The target is a barstar family protein from Mycobacterium.

Target sequence: MRTIAGARTKTLDALFDAFAEAWHFPPWFGRNRDAFDDCMRDFDNLINTSTGKPPAPGYLTDITDAHLLLVEQPDLFPWFANTMPFYRDYYRDEASPPAAFGLLLSAPADQLHEVRERWLTVGIQIAAVSV

Starting binder sequence: MTARERAALAFVRQLIRALRRRLPNIIIGYGFADPEVAAALRRYLREEGFDHSVDEDGNIRFKIEDENGEIKTVTIEFPPSWN

Folding the sequences together gives this model.
């Protein structure tokens, strides 16, 4: 599991840096959406290359303050949200060995409604976790 | 147990750890609708002896101890169209 503060993801460039640090993107990472897509499908190799450890079969990205994701570039949020199911399906159905992929999205209680609504407005179905 | 099932259980262990850290805050999860992750969560809760229930839609309710030792009830509600 890797934890990313949503405050570090307010712009696309910041989001690239936060994910590159958390998931060990290579230093020649192209800093564009196609390059991001390639890295997000390569976690087993990136972890093994950077740490020398065998990959864990579950890839959980824990995003705190998730209401801040791309908040300074909101027109890009649909791209980020729409690509997450493709990474899940890749790791589950195509990767060898299979892996599970997912996000945990948390925020202060008074912001959780807004996080839920952003993802649903894009058309991404999410499970609600409540206490 | 298959490789996919092992991967789903490894993910579930990380999810449970994260939930314990985030309580009492409300957490919105993404990607839990995967039938294999949902099945792995049910298996984990059963095998670890959690107080839990599953409704006919596959929504899961369970008790977990937070970092302060307080028992909280977590509900995971899946959207109806995830089948």
């Amino acid at each position: 599991m890797r934890t990313i503060a949503g405050a570090r993801t307010k712009t696309l460039d910041a989001l690239f840096d936060a994910f590159a640090e958390a998931w060990h993107f290579p230093p020649w990472f192209g800093r564009n959406r196609d390059a991001f897509d390639d890295c997000m499908r390569d976690f087993d190799n990136l972890i093994n290359t950077s740490t020398g450890k065998p990959p864990a079969p579950g890839y959980l990205t824990d995003i705190t303050d998730a209401h801040l994701l791309l908040v300074e570039q909101p027109d890009l949020f649909p791209w980020f949200a729409n690509t997450m199911p493709f990474y899940r399906d890749y790791y589950r159905d195509e990767a060898s060995p299979p892996a599970a992929f997912g996000l945990l999205l948390s925020a202060p209680a008074d912001q959780l409604h807004e996080v839920r609504e952003r993802w649903l407005t894009v058309g991404i179905q999410i499970a609600a976790v409540s206490v | 147990m298959t490789a996919r099932e092992r991967a789903a259980l490894a993910f579930v262990r990380q999810l449970i750890r994260a939930l314990r850290r985030r309580l009492p805050n409300i957490i919105i999860g993404y990607g839990f609708a995967d039938p294999e992750v949902a099945a792995a969560l049910r298996r984990y809760l059963r095998e670890e002896g959690f107080d839990h229930s599953v409704d006919e839609d596959g929504n899961i309710r369970f008790k977990i101890e937070d970092e302060n030792g307080e028992i909280k009830t977590v509900t995971i509600e899946f959207p109806p169209s995830w089948n």

All structures and outcomes here, including any statement about binding, come from computation rather than experiment.

## Design 1

The starting minibinder, the first template, receives Ala3Ile + Ala7Ser + Leu23Tyr. In its first helix, Ala3 touches target Pro98, Ala7 touches Pro57 and Ala99, and Leu23 touches Val131. The calculation is indifferent, and the template stands. Ile3 still meets target Pro98, while Ser7 and Tyr23 only graze the target.

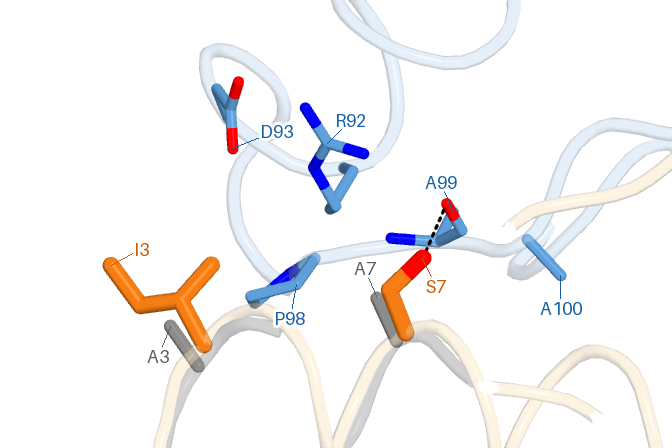
Ala7Ser and Ala3Ile near target Arg92, Pro98 and Ala99, with the old binder overlaid on the new pose (old side chains gray, new orange, target residues blue). Here and below, any dashes link polar atoms that lie close in one sampled model; the text counts only contacts that most of the models share.

## Design 2

Ala7Trp + Arg21Met replaces the helical alanine against target Pro57 and Ala99 and an arginine that brushes target Met1. The pair is disfavored by the calculation and dropped. Trp7 keeps only target Ala99, Met21 makes no stable contact, and binder Ala3 and Arg4 leave target Pro98. The bulky indole may push the helix away.

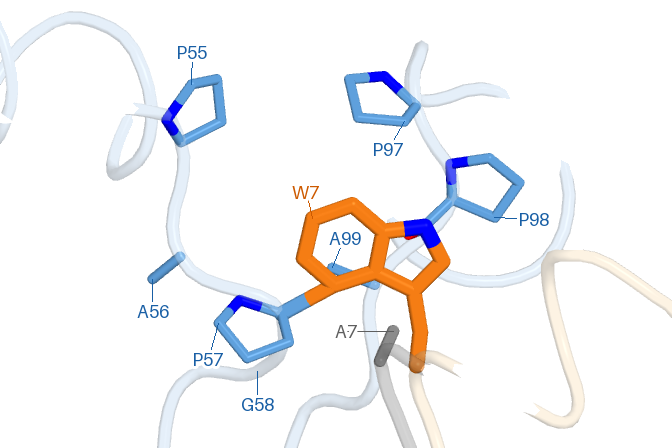
Ala7Trp near target Pro57, Pro98 and Ala99.

## Design 3

Ala10Ser alters a first-helix residue resting against target Pro57. The calculation favors it, and this design becomes the template. Ser10 keeps that contact, and binder Phe32 gains target Pro85. Serine is small enough to fit and adds a hydroxyl, which may help by hydrogen bonding to the nearby backbone of target Gly58.

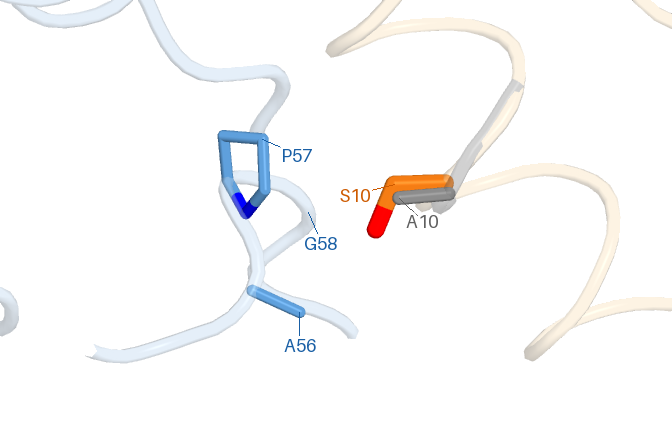
Ala10Ser near target Ala56, Pro57 and Gly58.

## Design 4

Leu19Pro + Ile76Arg changes a helical leucine that grazes target Leu104 and Val129 and a fourth-strand isoleucine lying against Val129. This design is strongly disfavored and discarded. No reliable binding pose is predicted. Proline could break the helix, and arginine brings charge to a nonpolar contact; either might be responsible.

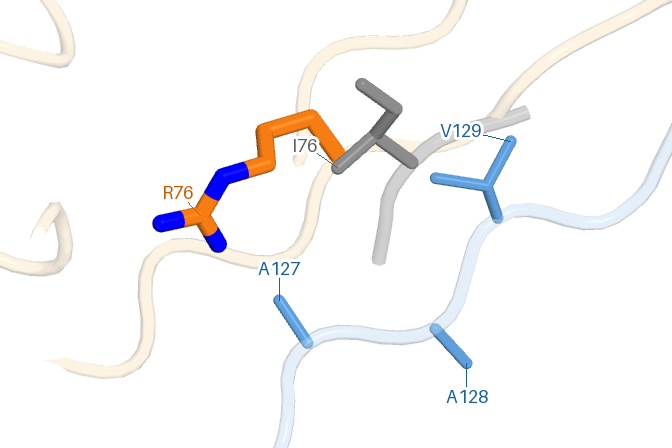
Ile76Arg near target Ala127, Ala128 and Val129.

## Design 5

Glu77Leu falls in the fourth strand, where Glu77 forms a backbone hydrogen bond with target Ala128. The calculation strongly disfavors it, so the template is kept. Leu77 retains the bond and packs against Ala128, but the pose moves, and binder Phe32 loses target Met84, Pro85 and Ile124. The added nonpolar contact apparently cannot offset that rearrangement.

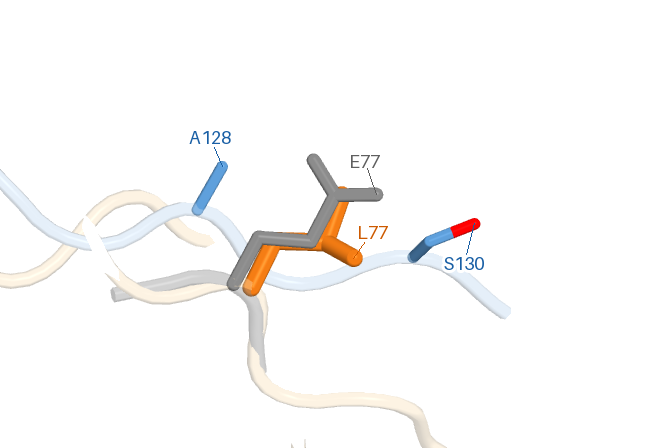
Glu77Leu near target Ala128 and Ser130.

## Design 6

Next comes Tyr30Phe + Ser81Tyr. First-strand Tyr30 lies along target Ala127, Ala128 and Val129, bonding backbone to backbone with Ala127, and loop residue Ser81 hydrogen bonds to target Gln125. The pair is disfavored and set aside. Tyr81 keeps its bond and adds packing, whereas Phe30 loses its bond and touches only target Ala127, making position 30 the likelier cause.

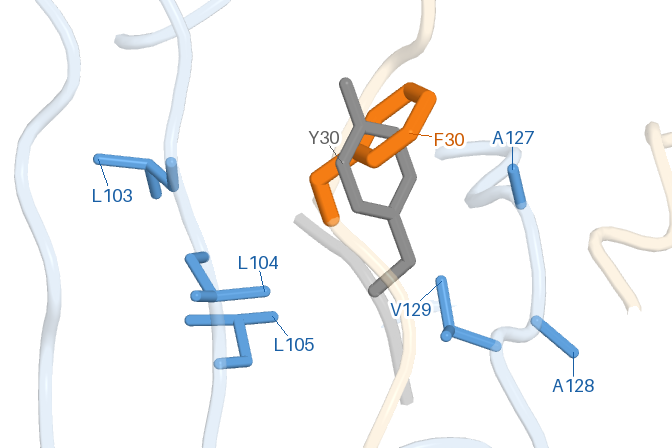
Tyr30Phe near target Leu105, Ala127, Ala128 and Val129.

## Design 7

Phe11Val replaces a first-helix ring that covers target Tyr59, Leu60, Ala100, Phe101 and Gly102. Disfavored by the calculation, it is not retained. Val11 reaches only target Gly58 and Ala100, and is probably too short to cover this largely nonpolar patch.

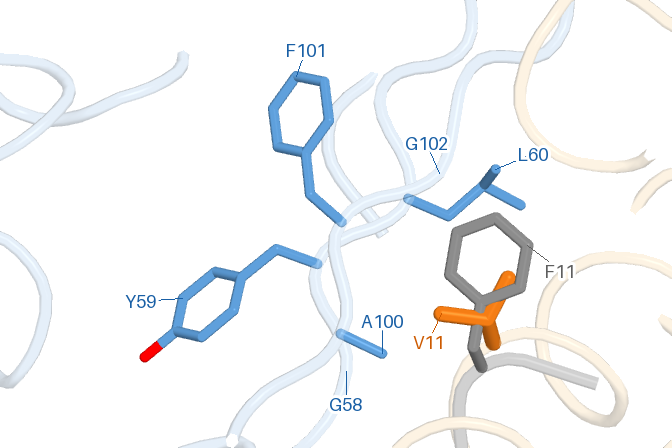
Phe11Val near target Gly58, Leu60, Ala100 and Phe101.

## Design 8

In Leu15Met + Phe78Trp, the helical leucine contacts target Leu104 and the loop phenylalanine contacts target Ala127. The calculation disfavors the pair, leaving the template unchanged. Met15 leaves Leu104 and merely skims target Leu60. Trp78 stays on Ala127, but binder Pro79 no longer does. Both replacements are hydrophobic, so shape is the probable problem.

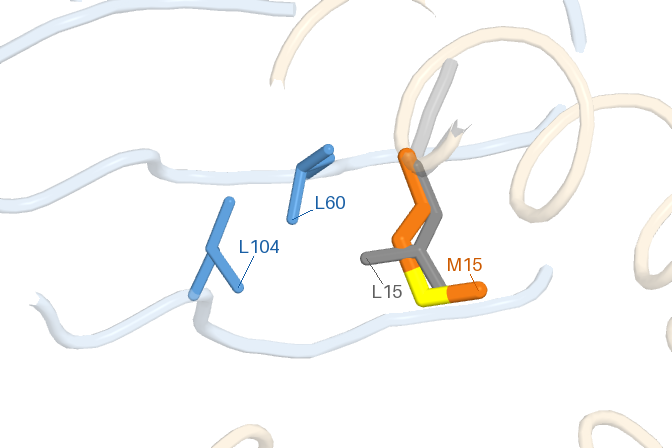
Leu15Met near target Leu60 and Leu104.

## Design 9

Ile27Pro + Ile28Leu alters the loop before the first strand. Ile27 lightly touches target Ser106, Leu112, Val129 and Ser130, while Ile28 sits against Leu112 and Ser130. This design is favored and becomes the template. Pro27 settles against target Val131, and Leu28 keeps Leu112. Proline may stiffen the loop usefully, although neither substitution is tested alone.

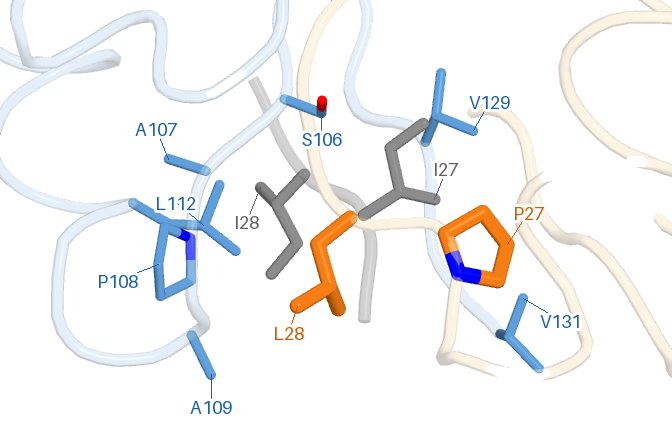
Ile28Leu and Ile27Pro near target Ser106, Leu112 and Val131.

## Design 10

The substitutions are Ile26Glu + Gly31Leu + Phe32Leu. Loop residue Ile26 has no lasting target contact. In the first strand, Gly31 pairs with the backbone of target Ala127, and Phe32 pairs with that of Leu103 while touching Met84, Pro85, Arg88, Leu103 and Ile124. The calculation favors the combination, which is carried forward as the template.

Glu26 stays clear of the target, and the backbone pairing persists. Leu32 fits against target Pro85, Leu103 and Trp119, and binder Tyr30 gains a hydrogen bond to the backbone of target Leu112. Leucine may steady the strand better than glycine or seat better than phenylalanine, but these effects cannot be separated.

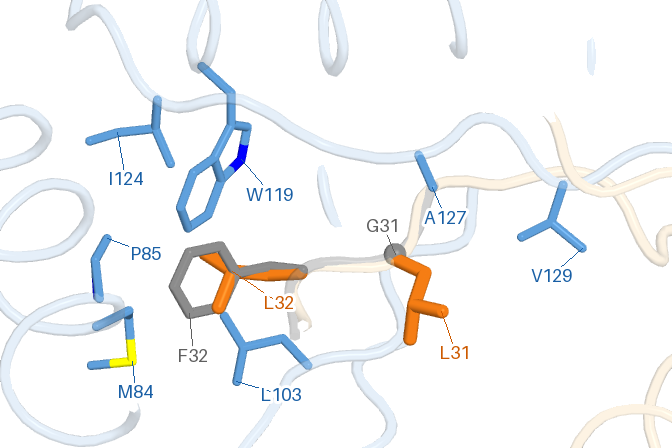
Phe32Leu and Gly31Leu near target Pro85, Leu103, Trp119 and Ala127.

## Design 11

Gln14Glu + Ala18Asp + Arg21Gln changes helical residues that all touch target Met1; Gln14 also hydrogen bonds to the backbones of Met1 and Gly58. The design is neither favored nor disfavored, and the template remains. Glu14 keeps the Met1 bond, and Gln21 hardly reaches Met1. Asp18 adds packing but approaches the like charge of target Asp62, so gains and losses may cancel.

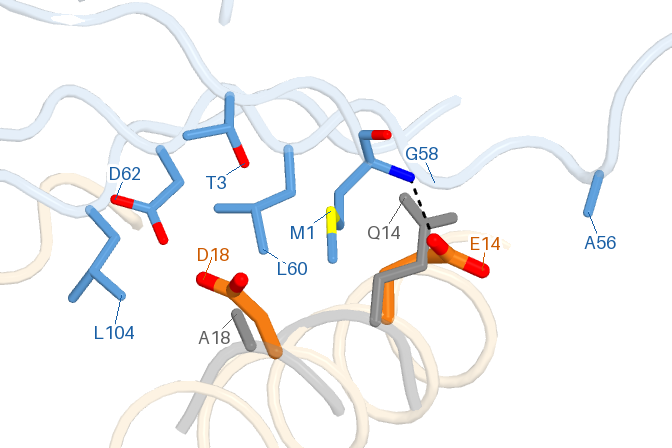
Gln14Glu and Ala18Asp near target Met1, Leu60 and Asp62.

## Design 12

Gly29Arg adds a side chain where the first strand pairs with the backbone of target Val129. It is disfavored and dropped. Arg29 keeps the pairing and reaches target Leu104 and Ser106, but binder Tyr30 loses its bond to target Leu112, and binder Phe78 leaves Ala127. The long side chain probably crowds the strand.

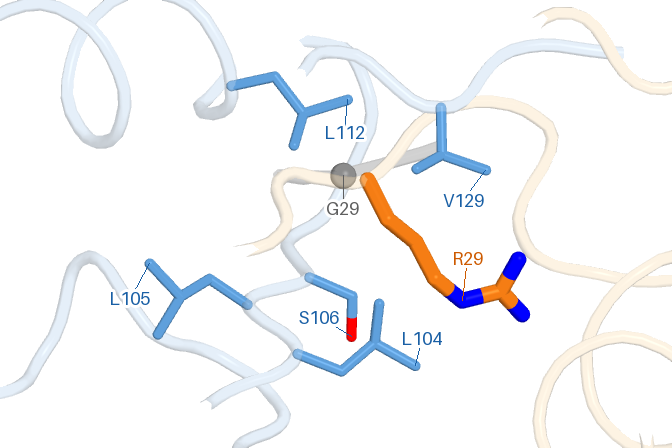
Gly29Arg near target Leu104, Ser106 and Val129.

## Design 13

Arg22Leu + Glu36Gln replaces a first-helix arginine salt-bridged to target Asp62 and a second-helix glutamate against target Arg92. The calculation shows no preference, so the template stays. Leu22 turns to target Leu104, and Gln36 only brushes Arg92. The salt bridge seems replaceable.

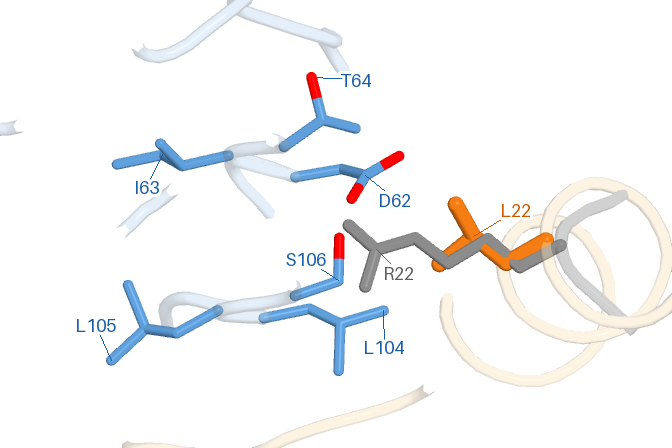
Arg22Leu near target Asp62 and Leu104.

## Design 14

Ala33Gln alters a loop residue whose backbone hydrogen bonds to target Arg88. The calculation disfavors it, and alanine is kept. Gln33 preserves that bond, while binder Arg4 loses its bond to the backbone of target Arg92. The local contacts offer no clear explanation.

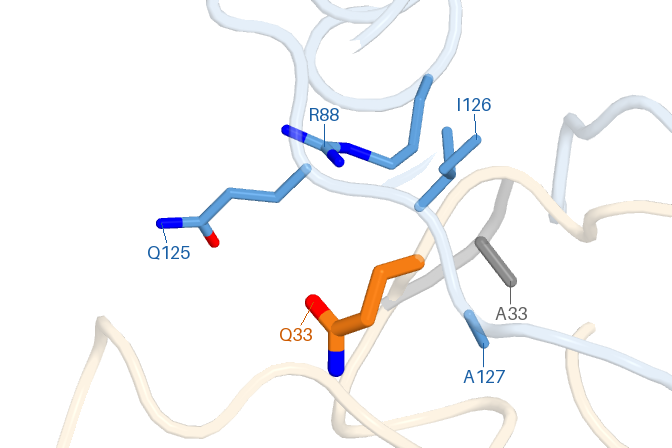
Ala33Gln near target Arg88, Gln125 and Ile126.

## Design 15

Arg22Asn + Leu28Tyr + Leu31Ala changes residues that, respectively, form a salt bridge with target Asp62, touch Ser130 and pair with the Ala127 backbone. The combination is strongly disfavored and abandoned. Asn22 scarcely meets Asp62, Tyr28 moves to target Leu104 and Val129, and Ala31 stays paired. Binder Arg4, Ser10 and Gln14 lose hydrogen bonds to the target backbone. Since design 13 tolerates losing the salt bridge, positions 28 and 31 are the likelier causes.

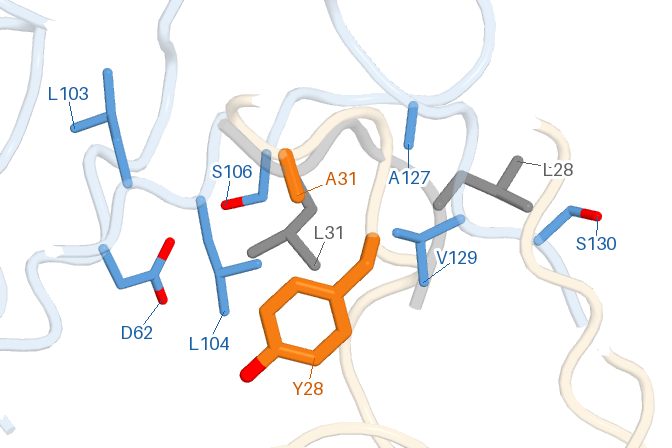
Leu28Tyr and Leu31Ala near target Leu104, Ala127 and Val129.

## Design 16

Leu31Lys + Leu32Phe replaces the strand leucines that pair with target Ala127 and Leu103, the latter also touching Pro85 and Trp119. The calculation strongly disfavors this design, and it is discarded. Lys31 pairs with target Leu103 instead and nears the positive Arg88, while Phe32 lacks the Trp119 contact. Because earlier templates carry Phe32, repulsion and altered pairing at lysine are the more plausible causes.

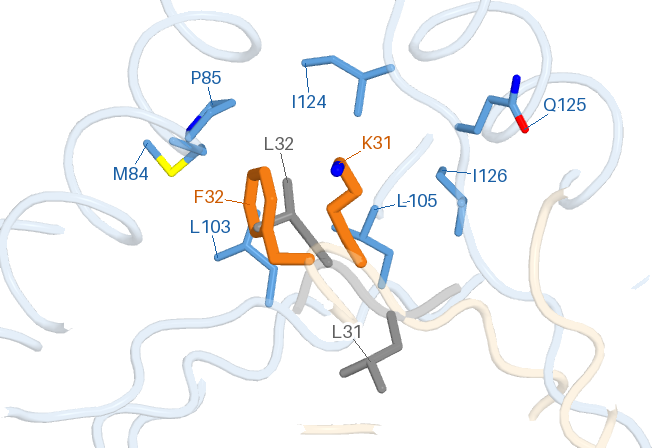
Leu32Phe and Leu31Lys near target Pro85, Leu103 and Ile124.

## Design 17

Arg22Ala + Leu31Met changes the salt-bridge partner of target Asp62 and the strand residue paired with target Ala127. The outcome is neutral, and the template holds. Ala22 loses touch with the target, while Met31 keeps the pairing and packs against Ala127. A sizeable nonpolar residue apparently suffices at position 31.

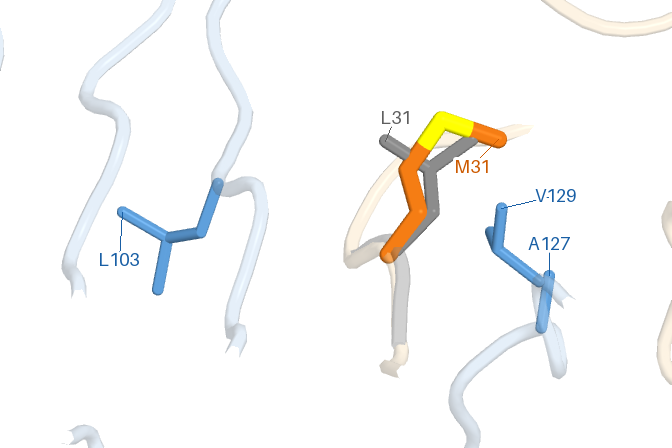
Leu31Met near target Leu103, Ala127 and Val129.

## Design 18

This design carries Arg4Tyr + Asp34Tyr + Phe78Leu. Helical Arg4 forms a salt bridge with target Asp93, loop residue Asp34 forms one with target Arg92, and Phe78 touches target Ala127. The set is disfavored and not adopted. Tyr4 spreads over target Pro98, Ala99 and Ala100, Tyr34 bonds to the backbone of target Asp89, and Leu78 only grazes Ala127. The added packing probably fails to repay the lost salt bridges or phenylalanine contact.

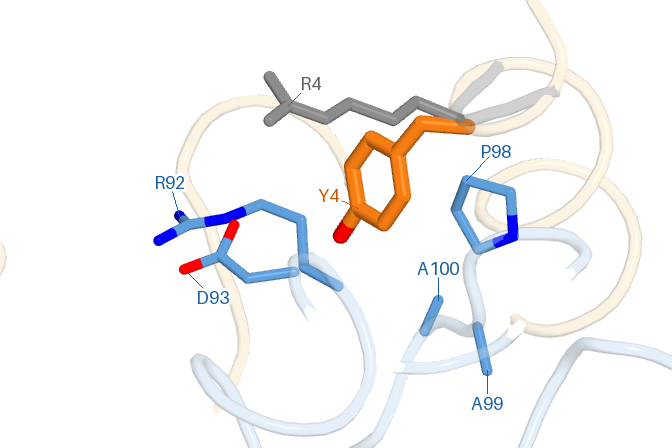
Arg4Tyr near target Arg92, Asp93 and Pro98.

## Final design and target preferences

The best is design 10, carrying Ala10Ser + Ile26Glu + Ile27Pro + Ile28Leu + Gly31Leu + Phe32Leu. The calculation strongly favors it over the starting binder and predicts its interface with confidence.

Final sequence: MTARERAALSFVRQLIRALRRRLPNEPLGYLLADPEVAAALRRYLREEGFDHSVDEDGNIRFKIEDENGEIKTVTIEFPPSWN

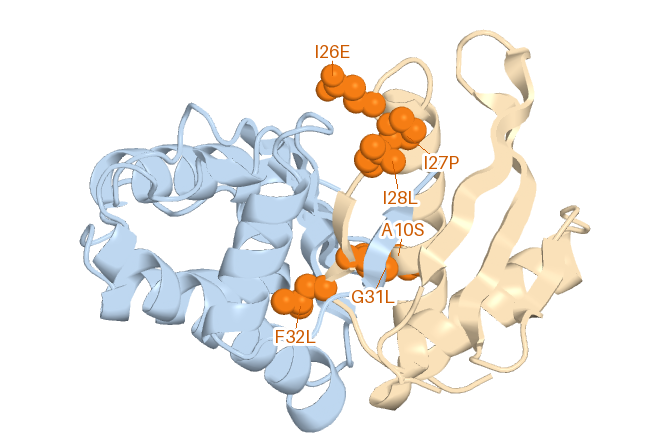
The final complex, with the target pale blue, the binder pale orange and side chains that differ from the start as orange spheres.

The predictions favor a binder whose first and fourth strands pair with the target backbone at Leu103, Leu105 and Ala127 to Ser130. On the binder, this goes with glycine at 29, tyrosine at 30 against target Leu112 and Val115, leucine or methionine at 31, and leucine at 32 against target Pro85 and Trp119. Proline and leucine suit loop positions 27 and 28, and nonpolar Ile76 and Phe78 cover target Val129 and Ala127.

In the first helix, they favor small residues at 7 and 10, with serine at 10, a large ring at 11 over target Leu60 and Phe101, and leucine at 15. Binder Arg4 and Asp34 complement target Asp93 and Arg92 and appear worth keeping, whereas the Arg22 salt bridge appears dispensable.

The predictions argue against valine at 11, arginine at 29, glutamine at 33 and leucine at 77. Tryptophan at 7, proline at 19, lysine at 31 and arginine at 76 are also suspect, though each is tested only in combination.